The target is a bacterial deazaflavin-dependent oxidoreductase of the nitroreductase family.

Target sequence: MTNTAPAPADSPSAAPAVNSNPFNLRVIEEFRANAGRVGGQFAGVRLLLLTTLGARSGLPRTTPLVHLEDGADRLVVFASNGGSPTAPAWFHNLMAAPEATVEVGAERRSVRARLVDEAEHDALWARQIAADPAFADFRERARRAGRTTPLVALERVAPAPEAGGAV

Starting binder: MKFYYYEDGESREEYIRKAAEELVELVKDDEEALKFFKETREALDNPELMSDDKREFVYNLMYAYGLTEEEVKRMFDIAYEKLNQ

Folding the sequences together gives this model.
């Protein structure tokens, strides 16, 4: 029975530094044990685990995030921080080092972060608000504080190469 | 793991108290979690002690429970009292 095996958390220093936040640790545990599904308030919510390189520590930091799927190779995450005027830590980490790892469902993939431009921004917000109306409140809180919440596209880095295969 | 939901007919205070009970269960049996909780509670009143990890924890709880930052402060105070009984 291996559908719940989170393989890489075998380093003691990596496990505590993954995220000291016990809420995140509990969500990560459930996510990995259930192929990306987390119950309770998150039932029906699309979550991913984003692992960034800490901008100051240099250590990996894993954060569960709500996301939109945007085609086969692009996931979109919201640097809303609950409508706060300040950006979340993972956003700062991605701006310093845009290559990262995501887990989505049972898949682990390498991605590169890119800021979503204004042409796509409103449409992506509308899709997220339709899926989770709380995001309308988060967006409005940030707007009243004079902040446009950044959206980040997490684009798949090319699949692992095969010898002699096409690129 | 299940998180408590706000329900019609429940006072806001009753809801925050139940959220605090879940927070107690989350941290009470893990020394590192308990330490992190206490440090985050202190940082909510002492901005110079706030770190990216602690702020993330607060915002996770705000989202998961639909709480304001002030309500998370109250949730933490209730949980702290329960942990010291």
């Amino acid at each position: 029975m291996t559908n719940t095996a989170p393989a890489p958390a075998d380093s003691p220093s990596a496990a505590p530094a993954v995220n000291s936040n016990p809420f995140n640790l509990r969500v990560i545990e459930e996510f990995r044990a259930n192929a990306g599904r987390v119950g309770g308030q998150f039932a029906g919510v699309r979550l991913l685990l984003l692992t960034t390189l800490g901008a100051r520590s240099g250590l990996p930091r894993t954060t569960p995030l709500v996301h939109l799927e945007d085609g086969a190779d692009r996931l979109v995450v919201f640097a809303s921080n609950g409508g706060s005027p300040t950006a979340p830590a993972w956003f700062h980490n991605l701006m310093a080092a845009p290559e990262a790892t995501v887990e989505v469902g049972a898949e682990r993939r390498s991605v590169r972060a890119r800021l979503v431009d204004e042409a796509e921004h409103d449409a992506l917000w509308a899709r997220q608000i339709a899926a989770d109306p709380a995001f309308a409140d988060f967006r409005e809180r940030a707007r009243r504080a004079g902040r446009t919440t950044p959206l980040v596209a997490l684009e798949r880095v090319a699949p692992a190469p095969e010898a002699g295969g096409a690129v | 793991m299940k998180f408590y939901y706000y329900e019609d007919g429940e006072s806001r205070e009753e809801y925050i108290r139940k959220a605090a009970e879940e927070l107690v269960e989350l941290v009470k049996d893990d020394e590192e979690a308990l330490k992190f909780f206490k440090e985050t509670r202190e940082a909510l009143d002492n901005p110079e002690l706030m770190s990216d990890d602690k702020r993330e924890f607060v915002y996770n709880l705000m989202y998961a429970y639909g709480l304001t930052e002030e309500e998370v402060k109250r949730m933490f105070d209730i949980a702290y009292e329960k942990l010291n009984q």

All structures and binding outcomes here are computed predictions, not measurements.

Q: The binder's V27 rests against target P22, and its F57 against N21, P22 and F23. What do V27W and F57Y do?

A: They are expected to hurt badly, and the model cannot place the binder reliably. Both add bulk around target P22, so crowding is plausible, though either could be responsible.

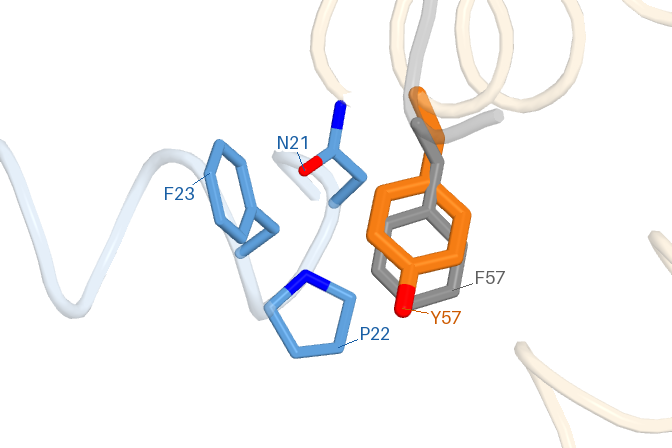
F57Y beside target N21, P22 and F23, with the old side chain gray, the new one orange and target residues blue. These views use one predicted model apiece and draw its polar contacts as dashes; the description keeps to bonds found in a majority of the models.

Q: Binder F3 grazes target F42, while L26 lies against P22, F23 and R26. How do F3Y and L26Y fare?

A: Computed binding goes down, and the binder's placement becomes uncertain. Tyrosine may be too large for leucine's niche, but the mutations are not separated.

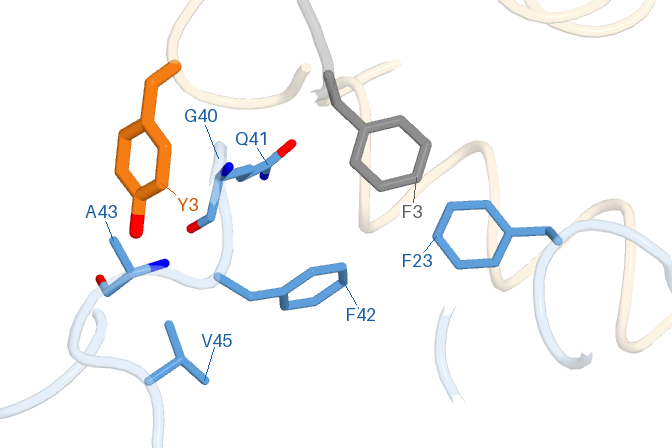
F3Y, overlaid on the earlier pose, near target F23, Q41 and F42.

Q: Binder Y63 contacts target F42, V66, F135 and F138 and hydrogen-bonds to D132. What about Y63H?

A: This design is far less likely to bind, by the model, and has no dependable pose. The smaller, more polar histidine probably cannot both fill this hydrophobic pocket and reach D132.

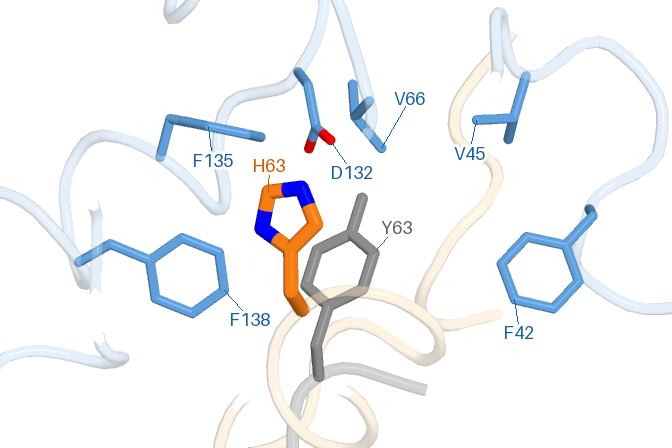
Y63H among target F42, V66, D132, F135 and F138.

Q: Binder Y59 leans on target N81 and S84, hydrogen-bonding to the serine. What follows from Y59R?

A: Computed binding hardly moves, and the starting binder remains the running best. Arginine hydrogen-bonds to both residues, including N81's backbone, while binder A64 loses target F42. This polar patch apparently does not require a ring.

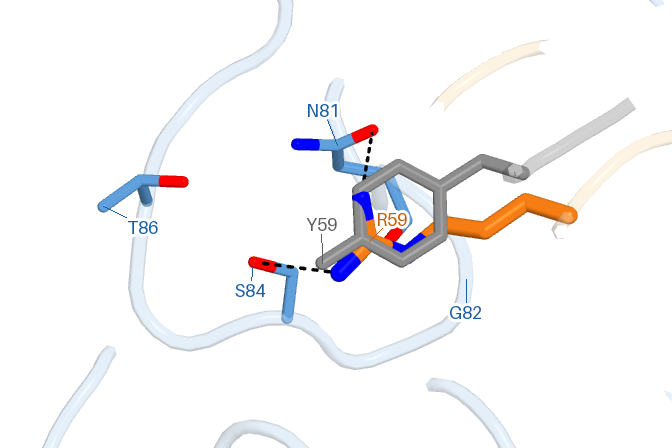
Y59R near target N81, G82 and S84.

Q: Binder E32 has no lasting target contact, and A64 sits against target F23 and F42. What happens with E32M and A64M?

A: The pair is predicted to destabilize the complex. M32 brushes target P22, and M64 trades F23 for Q41. The binder shifts, separating its F57 from target N21 and its Y63 from F42. Position 64 may lack room for methionine.

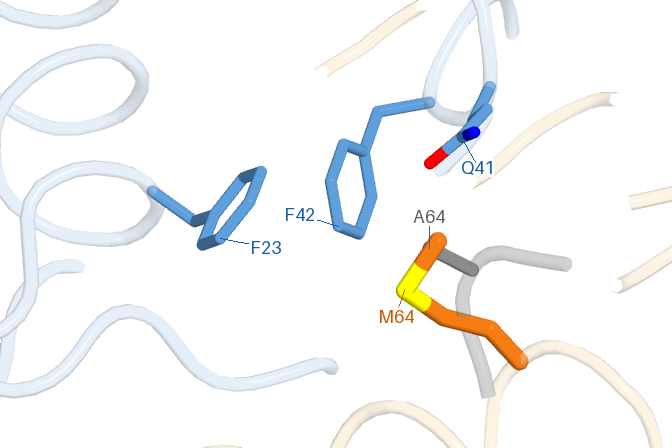
A64M beside target F23, Q41 and F42.

Q: Binder D53 forms a salt bridge with target R61, and L61 touches target F23. How does a design with D53W and L61W do?

A: Computed binding drops sharply, and no trustworthy pose emerges. Tryptophan cannot supply the salt bridge, and two bulky rings may be hard to accommodate.

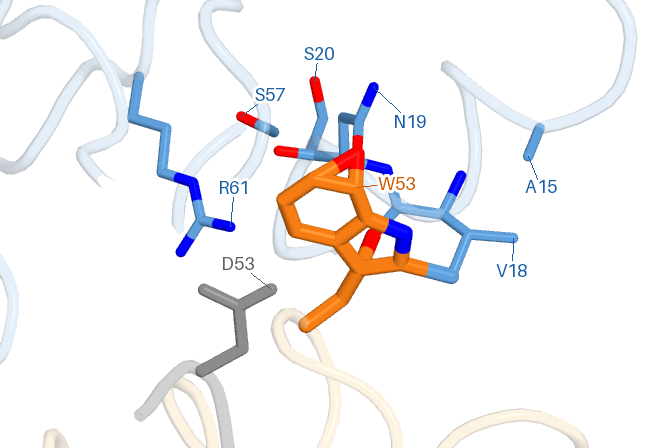
D53W near target N19, S20 and R61.

Q: Binder Y5 and D52 make no regular target contact, Y59 meets N81 and S84, and A64 meets F23 and F42. What comes of Y5V, D52Y, Y59A and A64K?

A: Together they are expected to hurt. Y52 reaches target A89, A59 keeps only N81, and K64 touches only Q41. In the shifted pose, binder D30 gains a salt bridge to target R26, but binder L26 leaves P22. Lost hydrophobic packing may outweigh the new contacts.

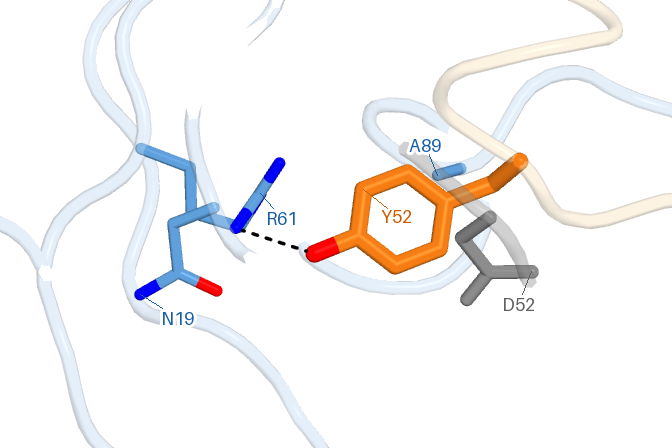
D52Y near target N19, R61 and A89.

Q: Binder F3 only skims target F42, and M62 has no consistent target partner. What is the effect of F3Y with M62A?

A: The design is less likely to bind, by the model. The pose moves, and neither new residue engages the target, so the contacts leave the decline largely unexplained.

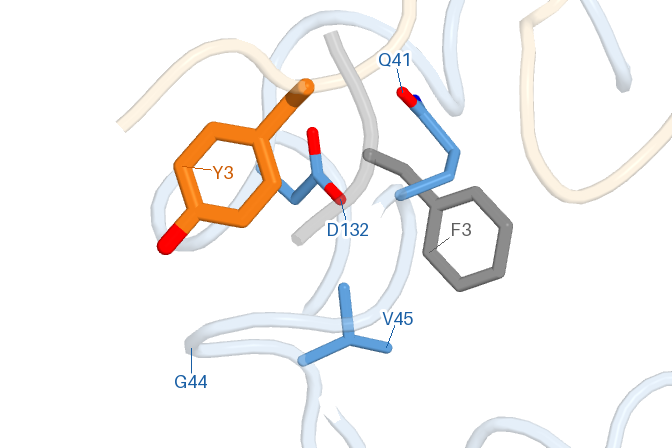
F3Y near target Q41, V45 and D132, with the old binder overlaid on the new pose.

Q: Y5, in a binder loop, holds no target residue, while Y59 contacts N81 and S84. What do Y5P and Y59N bring?

A: Computed binding goes up, making this the running best. N59 hydrogen-bonds to target N81, including its backbone, and P5 stays out of contact. A compact amide may suit the patch, but arginine bonded there without benefit, so proline's stiffening of the loop could also matter.

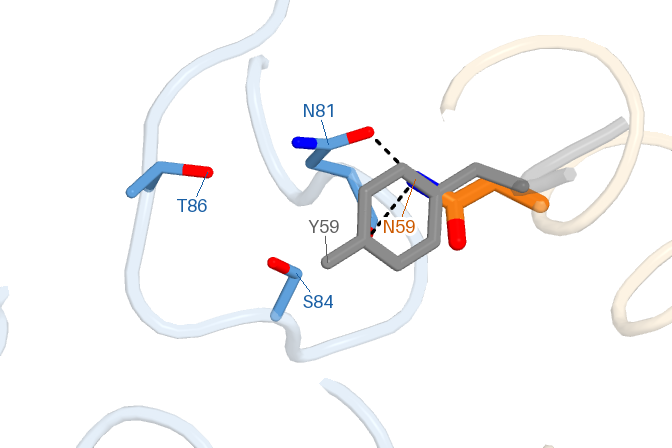
Y59N beside target N81, S84 and T86.

Q: In the running best, binder F3 lies against target A134. What does F3W do?

A: Predicted binding is about the same, and the mutation is not kept. W3 settles against target F23, G40 and Q41 instead, seemingly exchanging one modest foothold for another.

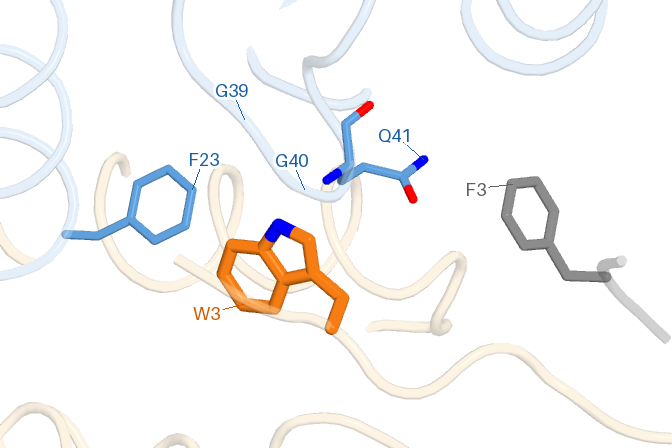
F3W near target F23, G40 and Q41, with the old binder overlaid on the new pose.

Q: Binder E22 brushes target Q41, D53 pairs with R61, F57 covers N21 through F23, and A64 touches F23 and F42. How about E22D, D53Y, F57Y and A64K?

A: They are predicted to destabilize the complex severely, leaving its arrangement unresolved. Removing the salt bridge while putting polar groups into hydrophobic contacts is a likely cause, though no one mutation can be blamed.

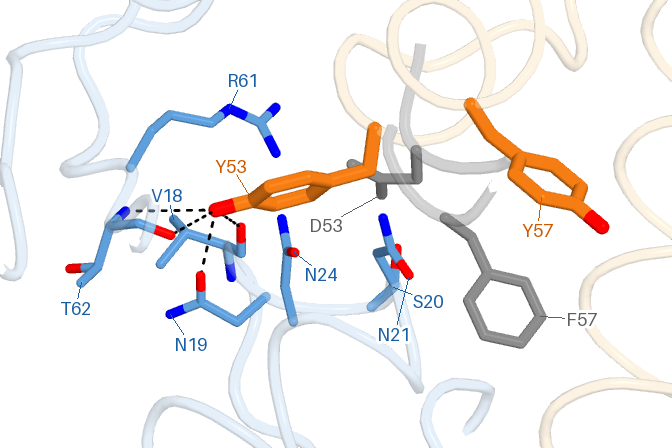
D53Y and F57Y near target S20, N21, N24 and R61.

Q: Binder L61 rests on target F23. What results from L61F?

A: It is expected to help, and it joins the running best. F61 keeps the F23 contact, and binder E22 gains a hydrogen bond to target Q41. An aromatic ring probably fits against F23 more fully than leucine does.

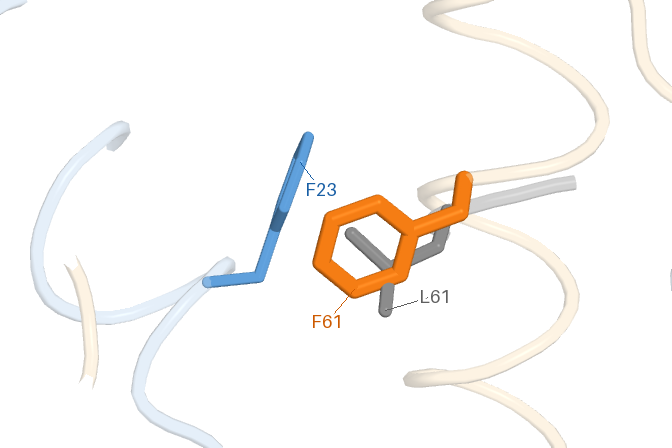
L61F beside target F23.

Q: Binder F3 touches target A134, Y4 and Y6 have no stable target partners, and E69 forms a salt bridge with R141. Where do F3W, Y4S, Y6K and E69D lead?

A: The design is more likely to bind, by the model, and all four carry forward. W3 nestles among target F23, R26, V27, V38, G40 and F42, hydrogen-bonds to E30, and pairs backbones with Q41. Binder M1 gains target R26 and E30, and A64's backbone bonds to Q41.

S4 grazes the target, K6 and D69 stay clear, and binder E22 and Y65 lose their bonds to target Q41. Since F3W alone was neutral earlier, the neighboring mutations or F61 may be what lets tryptophan settle in.

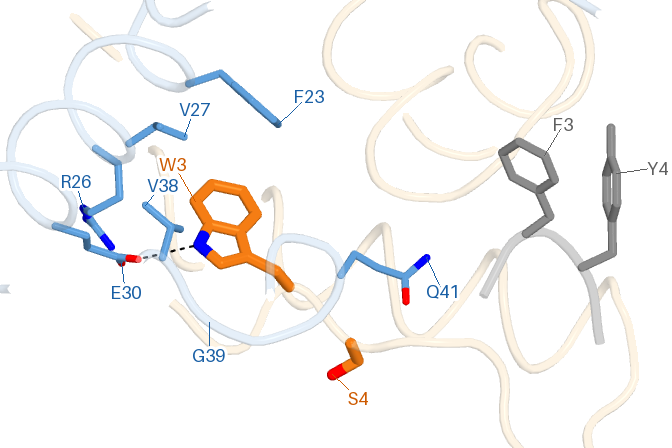
F3W and Y4S near target F23, V27, E30 and Q41, with the old binder overlaid on the new pose.

Q: Binder K35 has no persistent target contact, E56 bonds to N24, F61 meets F23, and Y63 fills the pocket by F135 and D132. What do K35R, E56P, F61Q and Y63R do?

A: Computed binding falls steeply. R35 and P56 hold nothing, while Q61 and R63 bond to target Q41. R63 retains only F42 and A134 from the pocket, and the pose shifts, pulling binder W3 off target F23. Polar side chains likely replace the rings poorly, and proline may disrupt the helix.

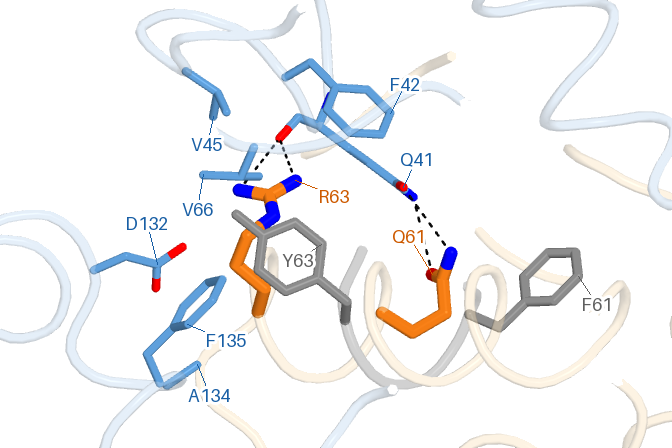
Y63R and F61Q near target Q41, F42, D132 and F135.

Q: Binder W3 occupies the site between target F23, V27 and V38 and bonds to E30, while S4 skims Q41. What happens with W3F and S4Y?

A: They are expected to hurt and are not kept. Y4's backbone bonds to target Q41, but F3 loses R26, V27, V38 and E30, and binder M1 lets go too. Phenylalanine is smaller and lacks tryptophan's ring NH, which may explain this, though Y4 could contribute.

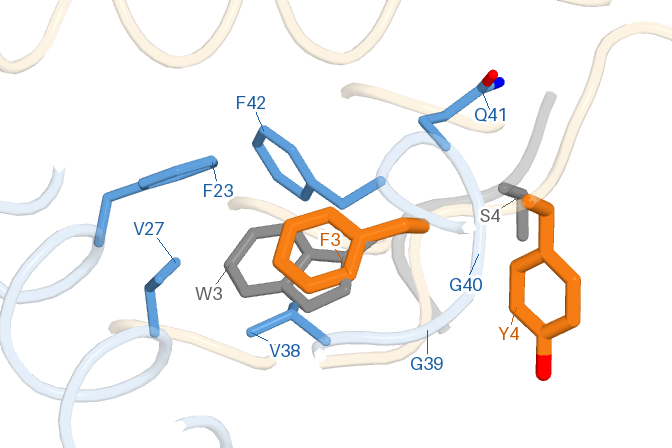
W3F and S4Y near target F23, V27, V38 and Q41.

The best design overall carries F3W, Y4S, Y5P, Y6K, Y59N, L61F and E69D. It is much more likely to bind than the starting binder, by the model, and its interface is predicted with confidence.

Final binder: MKWSPKEDGESREEYIRKAAEELVELVKDDEEALKFFKETREALDNPELMSDDKREFVNNFMYAYGLTDEEVKRMFDIAYEKLNQ

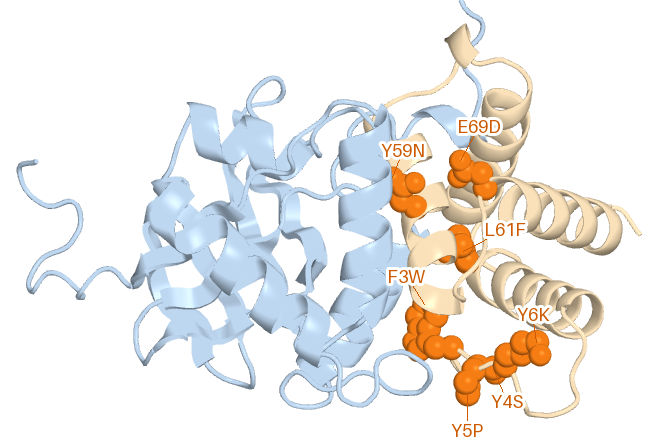
The final complex, with the target pale blue, the binder pale orange and side chains that differ from the start as orange spheres.

The predictions favor hydrophobic cover for target P22 and F23, supplied by binder L26, A33, F36, F57, F61 and a small A64. They favor tyrosine at binder position 63, filling the pocket of target F42, V66, F135 and F138 while bonding to D132. Tryptophan at position 3 appears useful in the right surroundings, here including S4, P5, K6 and F61.

Around this core, the favored design matches polar groups: binder D53 with target R61, E56 with N24, N60 with N21, and N59 with N81 and S84. The predictions argue most directly against histidine at binder position 63. On evidence from combined mutations only, they also disfavor losing the acid at 53, enlarging 26, 27 or 64, tyrosine at 3 or 57, proline at 56, tryptophan or glutamine at 61, and arginine at 63.